Mutations in an antibody Fv modelled against a class III aminotransferase

The target was a class III aminotransferase from Pseudomonadota, possibly a single domain of it: MQQQGAYLQQALHDVLGGLPYVGDTRGRGLFAGVELVCDKERKTAFDPLLKLHAAIKAQCMAHGLLVYPMGGTIDGQRGDHILIAPPFIVSRSELDFVVDTLHKVISEETHKLMRRQP

The starting Fv, numbered sequentially along each chain, was: VH: EVQLQQSGPGLVKPSQTLSLTCAISGDSVTNDDSAWNWIRQSPSRGLEWLGRTYYQEKWYNDYAVSVKSRITINPDTSKNQFSLQLNSVTPEDTAVYYCARLRLRRSEDVTSLSYDVWGQGTMVTVSS VL: QAVVTQPASVSGSPGQSITISCTGTSSDISGGFPISWYQQHPGKAPKLIIYEDSKRPSGISYRFSGSKSGNTASLTISGLQAEDEANYYCSSSANARSFGGGTKVTVL

Co-folded model of the target and the binder:
Amino acid sequence: MQQQGAYLQQALHDVLGGLPYVGDTRGRGLFAGVELVCDKERKTAFDPLLKLHAAIKAQCMAHGLLVYPMGGTIDGQRGDHILIAPPFIVSRSELDFVVDTLHKVISEETHKLMRRQP
Amino acid sequence: EVQLQQSGPGLVKPSQTLSLTCAISGDSVTNDDSAWNWIRQSPSRGLEWLGRTYYQEKWYNDYAVSVKSRITINPDTSKNQFSLQLNSVTPEDTAVYYCARLRLRRSEDVTSLSYDVWGQGTMVTVSS
Amino acid sequence: QAVVTQPASVSGSPGQSITISCTGTSSDISGGFPISWYQQHPGKAPKLIIYEDSKRPSGISYRFSGSKSGNTASLTISGLQAEDEANYYCSSSANARSFGGGTKVTVL
Repeated sequence: MQQQGAYLQQALHDVLGGLPYVGDTRGRGLFAGVELVCDKERKTAFDPLLKLHAAIKAQCMAHGLLVYPMGGTIDGQRGDHILIAPPFIVSRSELDFVVDTLHKVISEETHKLMRRQP
Repeated sequence: EVQLQQSGPGLVKPSQTLSLTCAISGDSVTNDDSAWNWIRQSPSRGLEWLGRTYYQEKWYNDYAVSVKSRITINPDTSKNQFSLQLNSVTPEDTAVYYCARLRLRRSEDVTSLSYDVWGQGTMVTVSS
Repeated sequence: QAVVTQPASVSGSPGQSITISCTGTSSDISGGFPISWYQQHPGKAPKLIIYEDSKRPSGISYRFSGSKSGNTASLTISGLQAEDEANYYCSSSANARSFGGGTKVTVL
């Protein structure tokens, strides 16, 4: 239990913390949050009109993962983060799936904000 | 096909409130892919964003720091329009005021924001 | 307070091509966020002429083209005509709350 929470927290930090648009990973036990930022150095939020949190929720669900992405986390209007609360009985392989899926989805959805059409 | 029509007085006395309205046709003020902005322009400042209102499950406002203490932008869903109120004006508020739609576009590869529709502009002079 | 910068003016002769730059700092352009360009004639509202770096809205001449490389977006006007004399502004999707300072195009 306590070991599974520690595993999750370390895995989120190690796998997601290096991504260019992840500002922070935090939490306690099996309760975790991932903060998304437009600029990692300045910690500036994405424009809420981009609806990044909704796009991440939809894509996580498409991969079989339910998360609680939230907008307005800084001041009710700006700020994006993802809440993760795996069940108490979660396995390490299920935690690996959570972290790997978040890595894939966050990378893909933030990349779409950057891509140009030819 | 989408049009923004501005109305409001062009002369305002110092310390009074500037009040403008922007009527929307061809889109809805509640469209959650759009944000409804006020932008002003003077020779000394270029295009200066003032603030916006937009609907995403509920109403939000976002104001430029430089005017945040004096500005209010309100939607009116029944009239399909949005307004600007700028309190305690000074001659430095003299400018052409525009309303503009910021539009979200999505494709498989790209998500973008741009001001694709603008009102005709209202010259507002703050003078005794 | 513009996050992006533009030259104050650019001039050219009729028939020439000119290029206007829009240079960002940090993530606004080098991060790859889509850029838009606006044309404004004296006494008129701005008009969107380029979005998503290089796309033209319906009714915008093919003489206007956009590109982006590294930390710089560029608007090119080919076959310069008198009616192209206007101010041109850029804005990034990363910060839709600001515009470049504008570039006055003069046709000689």

All structures and changes in binding were computed, and none was measured in the laboratory.

Trial 1 combined light-chain S30->G, P34->F and A94->Q, and the predicted result was an improvement. P34 had only grazed target L113, whereas phenylalanine lay against target L113, M114 and R115. Q94 reached target C38, which alanine had not, while light-chain F33 exchanged that contact for target Y21. Position 30 made no stable contact either way. The added packing probably helped, although no mutation was tested alone. This variant became the parent sequence.

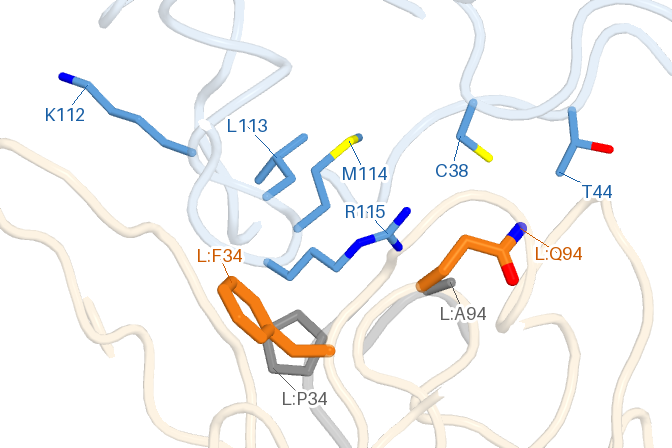
Light-chain P34->F and A94->Q near target C38 and K112 to R115, with old side chains gray, new ones orange and target residues blue. In every panel, a dashed line is a polar contact in that particular model; the text goes by what most predictions agree on, which may be fewer bonds.

In trial 2, with heavy-chain Y54->T introduced, predicted affinity held steady. Tyrosine had rested on target P48 and hydrogen-bonded to target Q77, while threonine merely brushed target L49. The contacts did not explain this tolerance, and Y54 was retained.

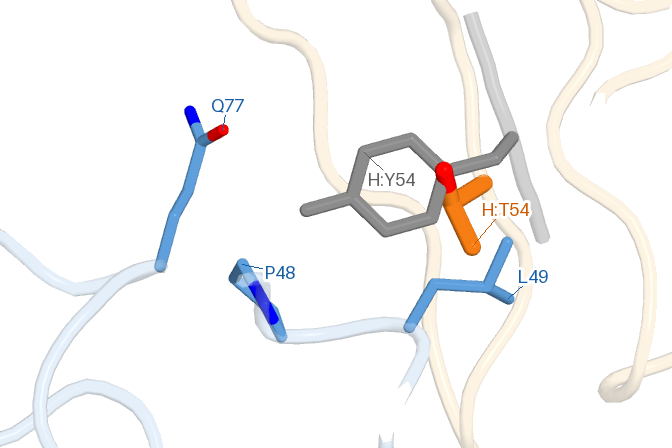
Heavy-chain Y54->T with target P48, L49 and Q77.

In trial 3, heavy-chain D32->K with D109->E was computed to be unfavorable. D32 had formed a salt bridge and a backbone hydrogen bond with target K51, and lysine kept neither. E109, though still acidic, lost the aspartate's salt bridge to target R116. Either loss of charge pairing could have been responsible, and both mutations were dropped.

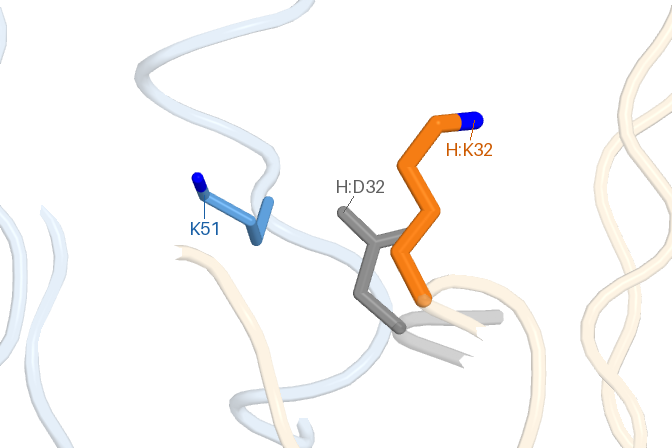
Heavy-chain D32->K with target K51.

The heavy-chain R106->W variant of trial 4 was predicted to bind worse. Arginine had hydrogen-bonded to the backbone of target L50, despite lying near the positive target K51. Tryptophan made no lasting contact, suggesting that the bond was worth more than relief from the repulsion.

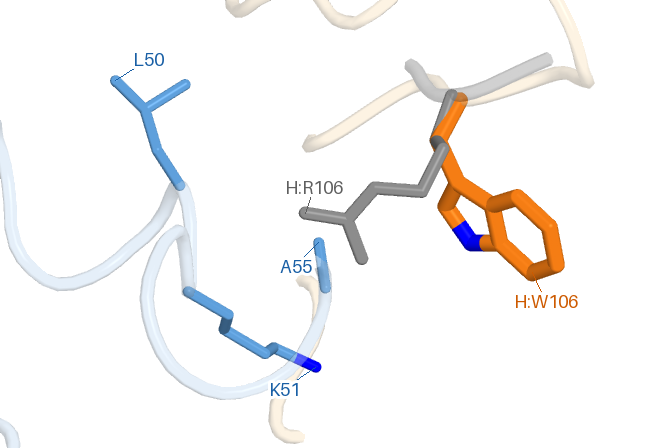
Heavy-chain R106->W with target L50, K51 and A55.

When heavy-chain E108->Q was made in trial 5, modelled binding stayed put. Both residues formed a backbone hydrogen bond with target K112, so the charge appeared dispensable. The parent sequence was kept.

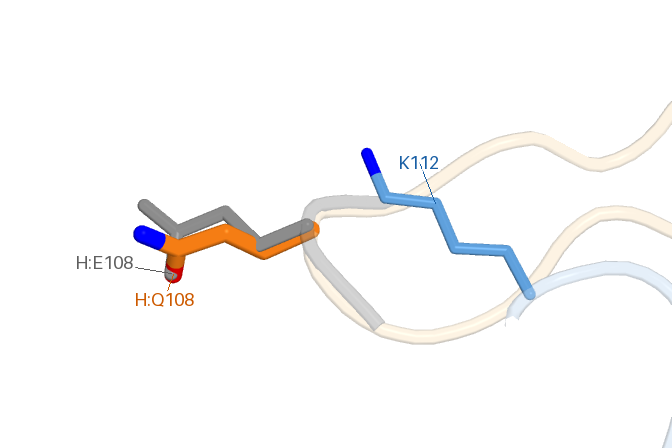
Heavy-chain E108->Q with target K112.

In trial 6, with heavy-chain L104->Y, predicted binding worsened. Leucine had sat against target L50, and tyrosine spread across target L49 to K51. However, heavy-chain Q56 and R106 lost their hydrogen bonds to the backbone of target P48 and L50, respectively. The bulkier ring may have gained packing at its neighbors' expense, and it was discarded.

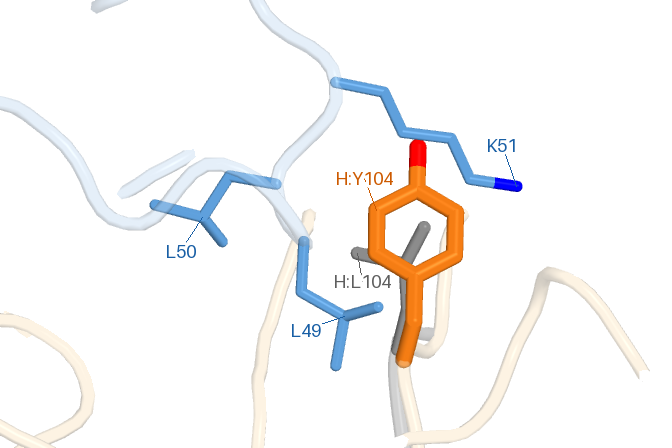
Heavy-chain L104->Y with target L49, L50 and K51.

Trial 7 paired light-chain A96->P with R97->G, and the model indicated an improvement. R97 had stood close to target R78, and glycine removed this meeting of positive charges. Proline added only a faint contact with target D47. Elsewhere, heavy-chain D62 gained a hydrogen bond to target Q77, and light-chain G31 a backbone bond to target Y21. Reduced repulsion was a plausible cause, though proline may also have shaped the loop. Both mutations entered the parent sequence.

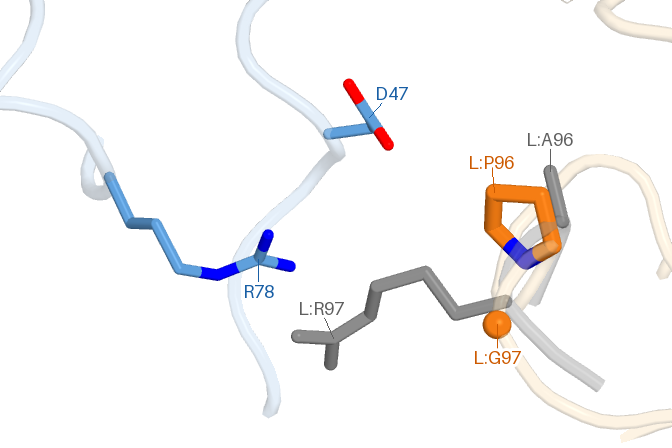
Light-chain A96->P and R97->G with target D47 and R78.

With light-chain S93->T introduced in trial 8, predicted affinity rose. Serine had made no stable contact and threonine scarcely reached target D47, so the effect was probably indirect. Heavy-chain D62 gained a salt bridge to target R78, light-chain S27 met target R42, and the backbone of light-chain G70 bonded to that of target Q117. T93 was carried forward.

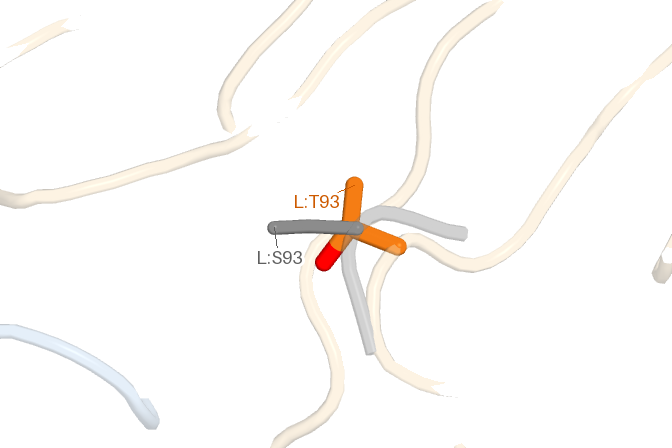
Light-chain S93->T, with no target residue near enough to be drawn.

In trial 9, heavy-chain V110->G with light-chain G31->Y was unfavorable in the prediction. Position 110 remained marginal to target K112 and R115. Tyrosine lost the backbone hydrogen bond from G31 to target Y21 and made only glancing contacts. Glycine may allow a loop shape that tyrosine cannot, but the mutations were not separated, and neither was kept.

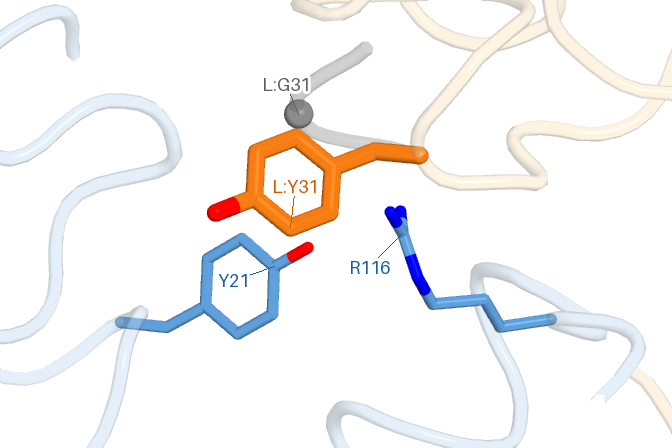
Light-chain G31->Y with target Y21 and R116.

The heavy-chain N61->R and D109->Y variant of trial 10 was predicted to bind far worse. Position 61 preserved its backbone hydrogen bond to target Q77, whereas Y109 lost the aspartate's backbone bond to target R115. As in trial 3, replacing D109 accompanied a decline, though again with a second mutation. The arginine also added positive charge on the side facing target R78, another possible cost.

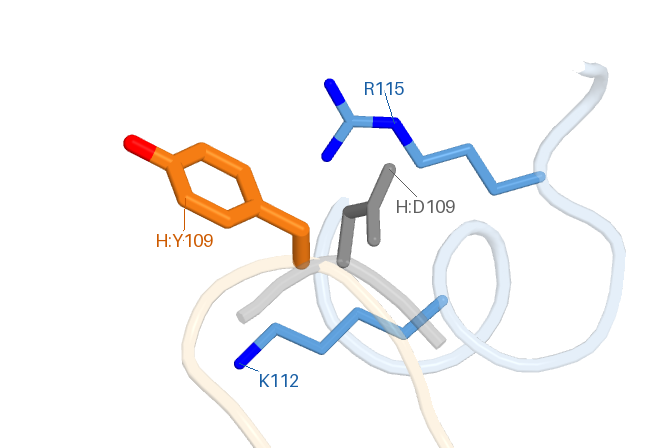
Heavy-chain D109->Y with target K112 and R115.

When heavy-chain S34->G was combined with light-chain G30->E and F34->Q in trial 11, computed binding went down sharply. The first two positions had little contact before or after. Light-chain F34, however, had packed against target L113 and R115, which the polar glutamine only skimmed, and light-chain G31 and K68 lost hydrogen bonds. This was consistent with a need for hydrophobic bulk at light-chain 34, without isolating it.

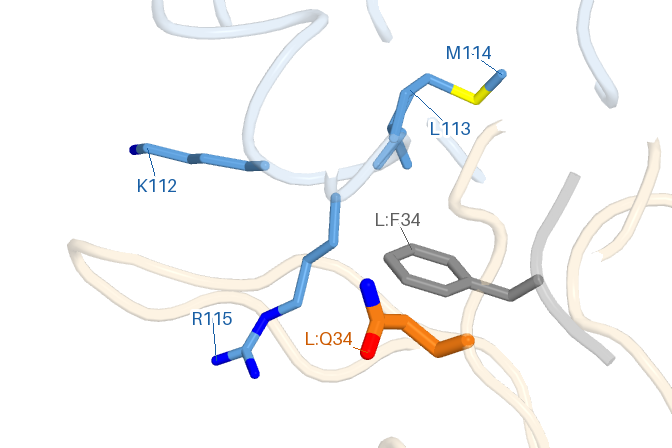
Light-chain F34->Q with target K112 to R115.

In trial 12, with heavy-chain Y54->S and light-chain G32->Y, predicted binding worsened greatly. Serine gave up the packing on target P48 and L49 and the hydrogen bond to target Q77. Y32 lay against target M114 but lost the glycine's main-chain bond to target R115. Since threonine had been tolerated at heavy-chain 54, albeit in an earlier parent sequence, suspicion fell more on the glycine replacement.

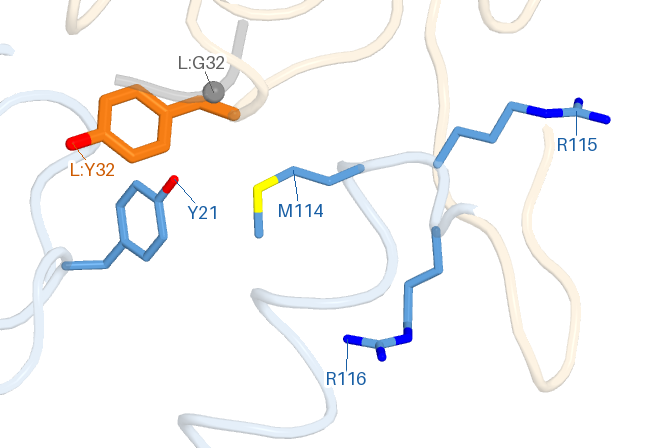
Light-chain G32->Y with target Y21 and M114 to R116.

Trial 13 joined heavy-chain Y54->N to light-chain G31->L, a predicted setback. Asparagine kept the hydrogen bond to target Q77 but not the packing on target P48 and L49. Leucine, like tyrosine before it, lost the bond from G31 to target Y21. Either change might have accounted for the decline.

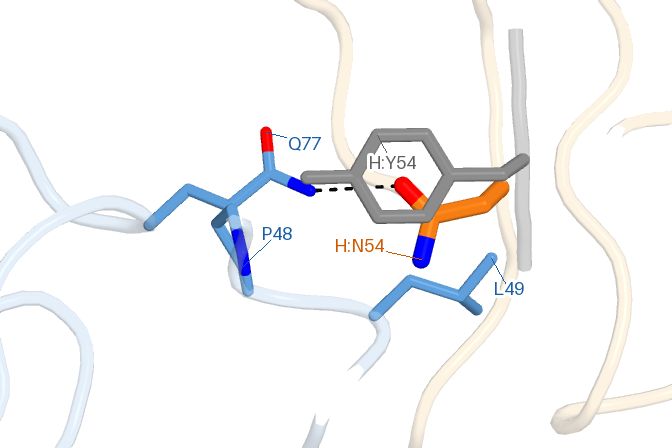
Heavy-chain Y54->N with target P48, L49 and Q77.

With heavy-chain A35->V and L113->Y and light-chain Q94->L introduced in trial 14, predicted affinity fell steeply. Heavy-chain A35 and L113 had both packed on target L49, the leucine also on target D47 and L50, and light-chain Q94 on target M114. The variant could not be placed reliably, so its contacts were unknown. Enlarging two residues around target L49 may have crowded the site.

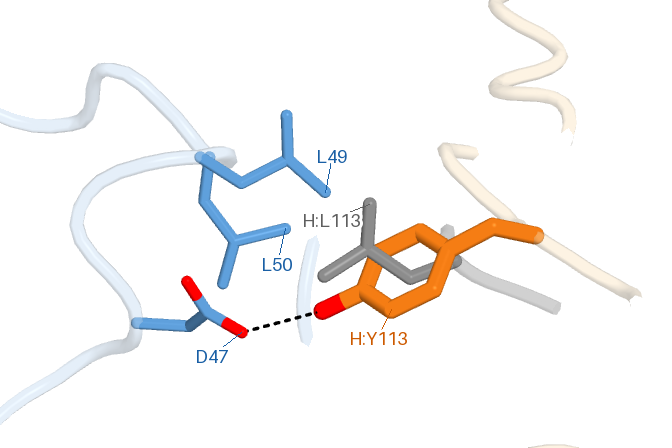
Heavy-chain L113->Y with target D47, L49 and L50.

In trial 15, heavy-chain S34->F was computed to be strongly unfavorable. Phenylalanine touched target L49 as lightly as serine had, while heavy-chain Y54 lost its contacts with target L49 and Q77, and heavy-chain D109 its bond to target R115. The ring apparently disturbed the surrounding loops without finding a pocket.

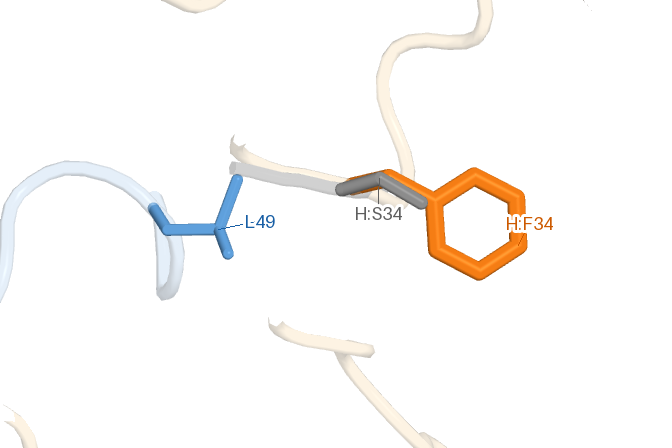
Heavy-chain S34->F with target L49.

The heavy-chain Y54->N and light-chain G32->V variant of trial 16 was predicted to bind far worse. Asparagine lost the tyrosine's packing and now hardly reached target Q77. Valine packed on target Y21, but its main-chain bond went to target M114 instead of R115. The decline exceeded that of trial 13, which shared Y54->N, suggesting that G32->V was costlier than G31->L.

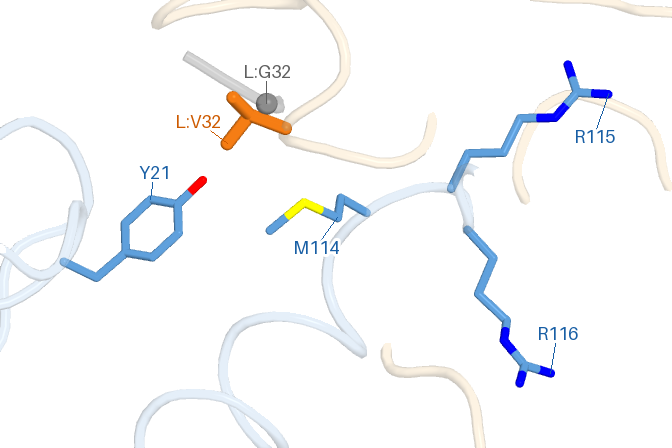
Light-chain G32->V with target Y21 and M114 to R116.

The best design was that of trial 8, carrying light-chain S30->G, P34->F, S93->T, A94->Q, A96->P and R97->G. It had a confidently modelled interface and was predicted to bind far better than the starting Fv.

Its sequence was: VH: EVQLQQSGPGLVKPSQTLSLTCAISGDSVTNDDSAWNWIRQSPSRGLEWLGRTYYQEKWYNDYAVSVKSRITINPDTSKNQFSLQLNSVTPEDTAVYYCARLRLRRSEDVTSLSYDVWGQGTMVTVSS VL: QAVVTQPASVSGSPGQSITISCTGTSSDIGGGFFISWYQQHPGKAPKLIIYEDSKRPSGISYRFSGSKSGNTASLTISGLQAEDEANYYCSSTQNPGSFGGGTKVTVL

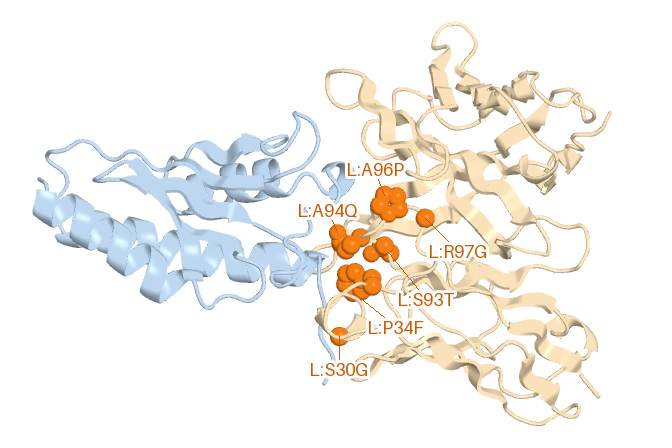
The final complex, with the target pale blue, the binder pale orange and side chains that differ from the start as orange spheres.

Taken together, the predictions favored compact nonpolar residues against target L49 and L50, supplied by heavy-chain A35, L104 and L113. They favored acidic partners for the target's basic residues, with heavy-chain D32 and D33 facing target K51 and heavy-chain D62 facing target R78, while heavy-chain R52 paired with target D47. Along target L113 to R115, they favored the aromatic light-chain F33 and F34, supported by Q94. Light-chain G31 and G32 and heavy-chain D109 supplied backbone bonds to target Y21 and R115 and appeared worth preserving, although each was replaced only in combination. Light-chain T93 was preferred to serine, whereas heavy-chain 54 and 108 tolerated threonine and glutamine, respectively. The features to avoid were large aromatics at heavy-chain 34, 104 and 106 and, less certainly, added positive charge near target K51 or R78.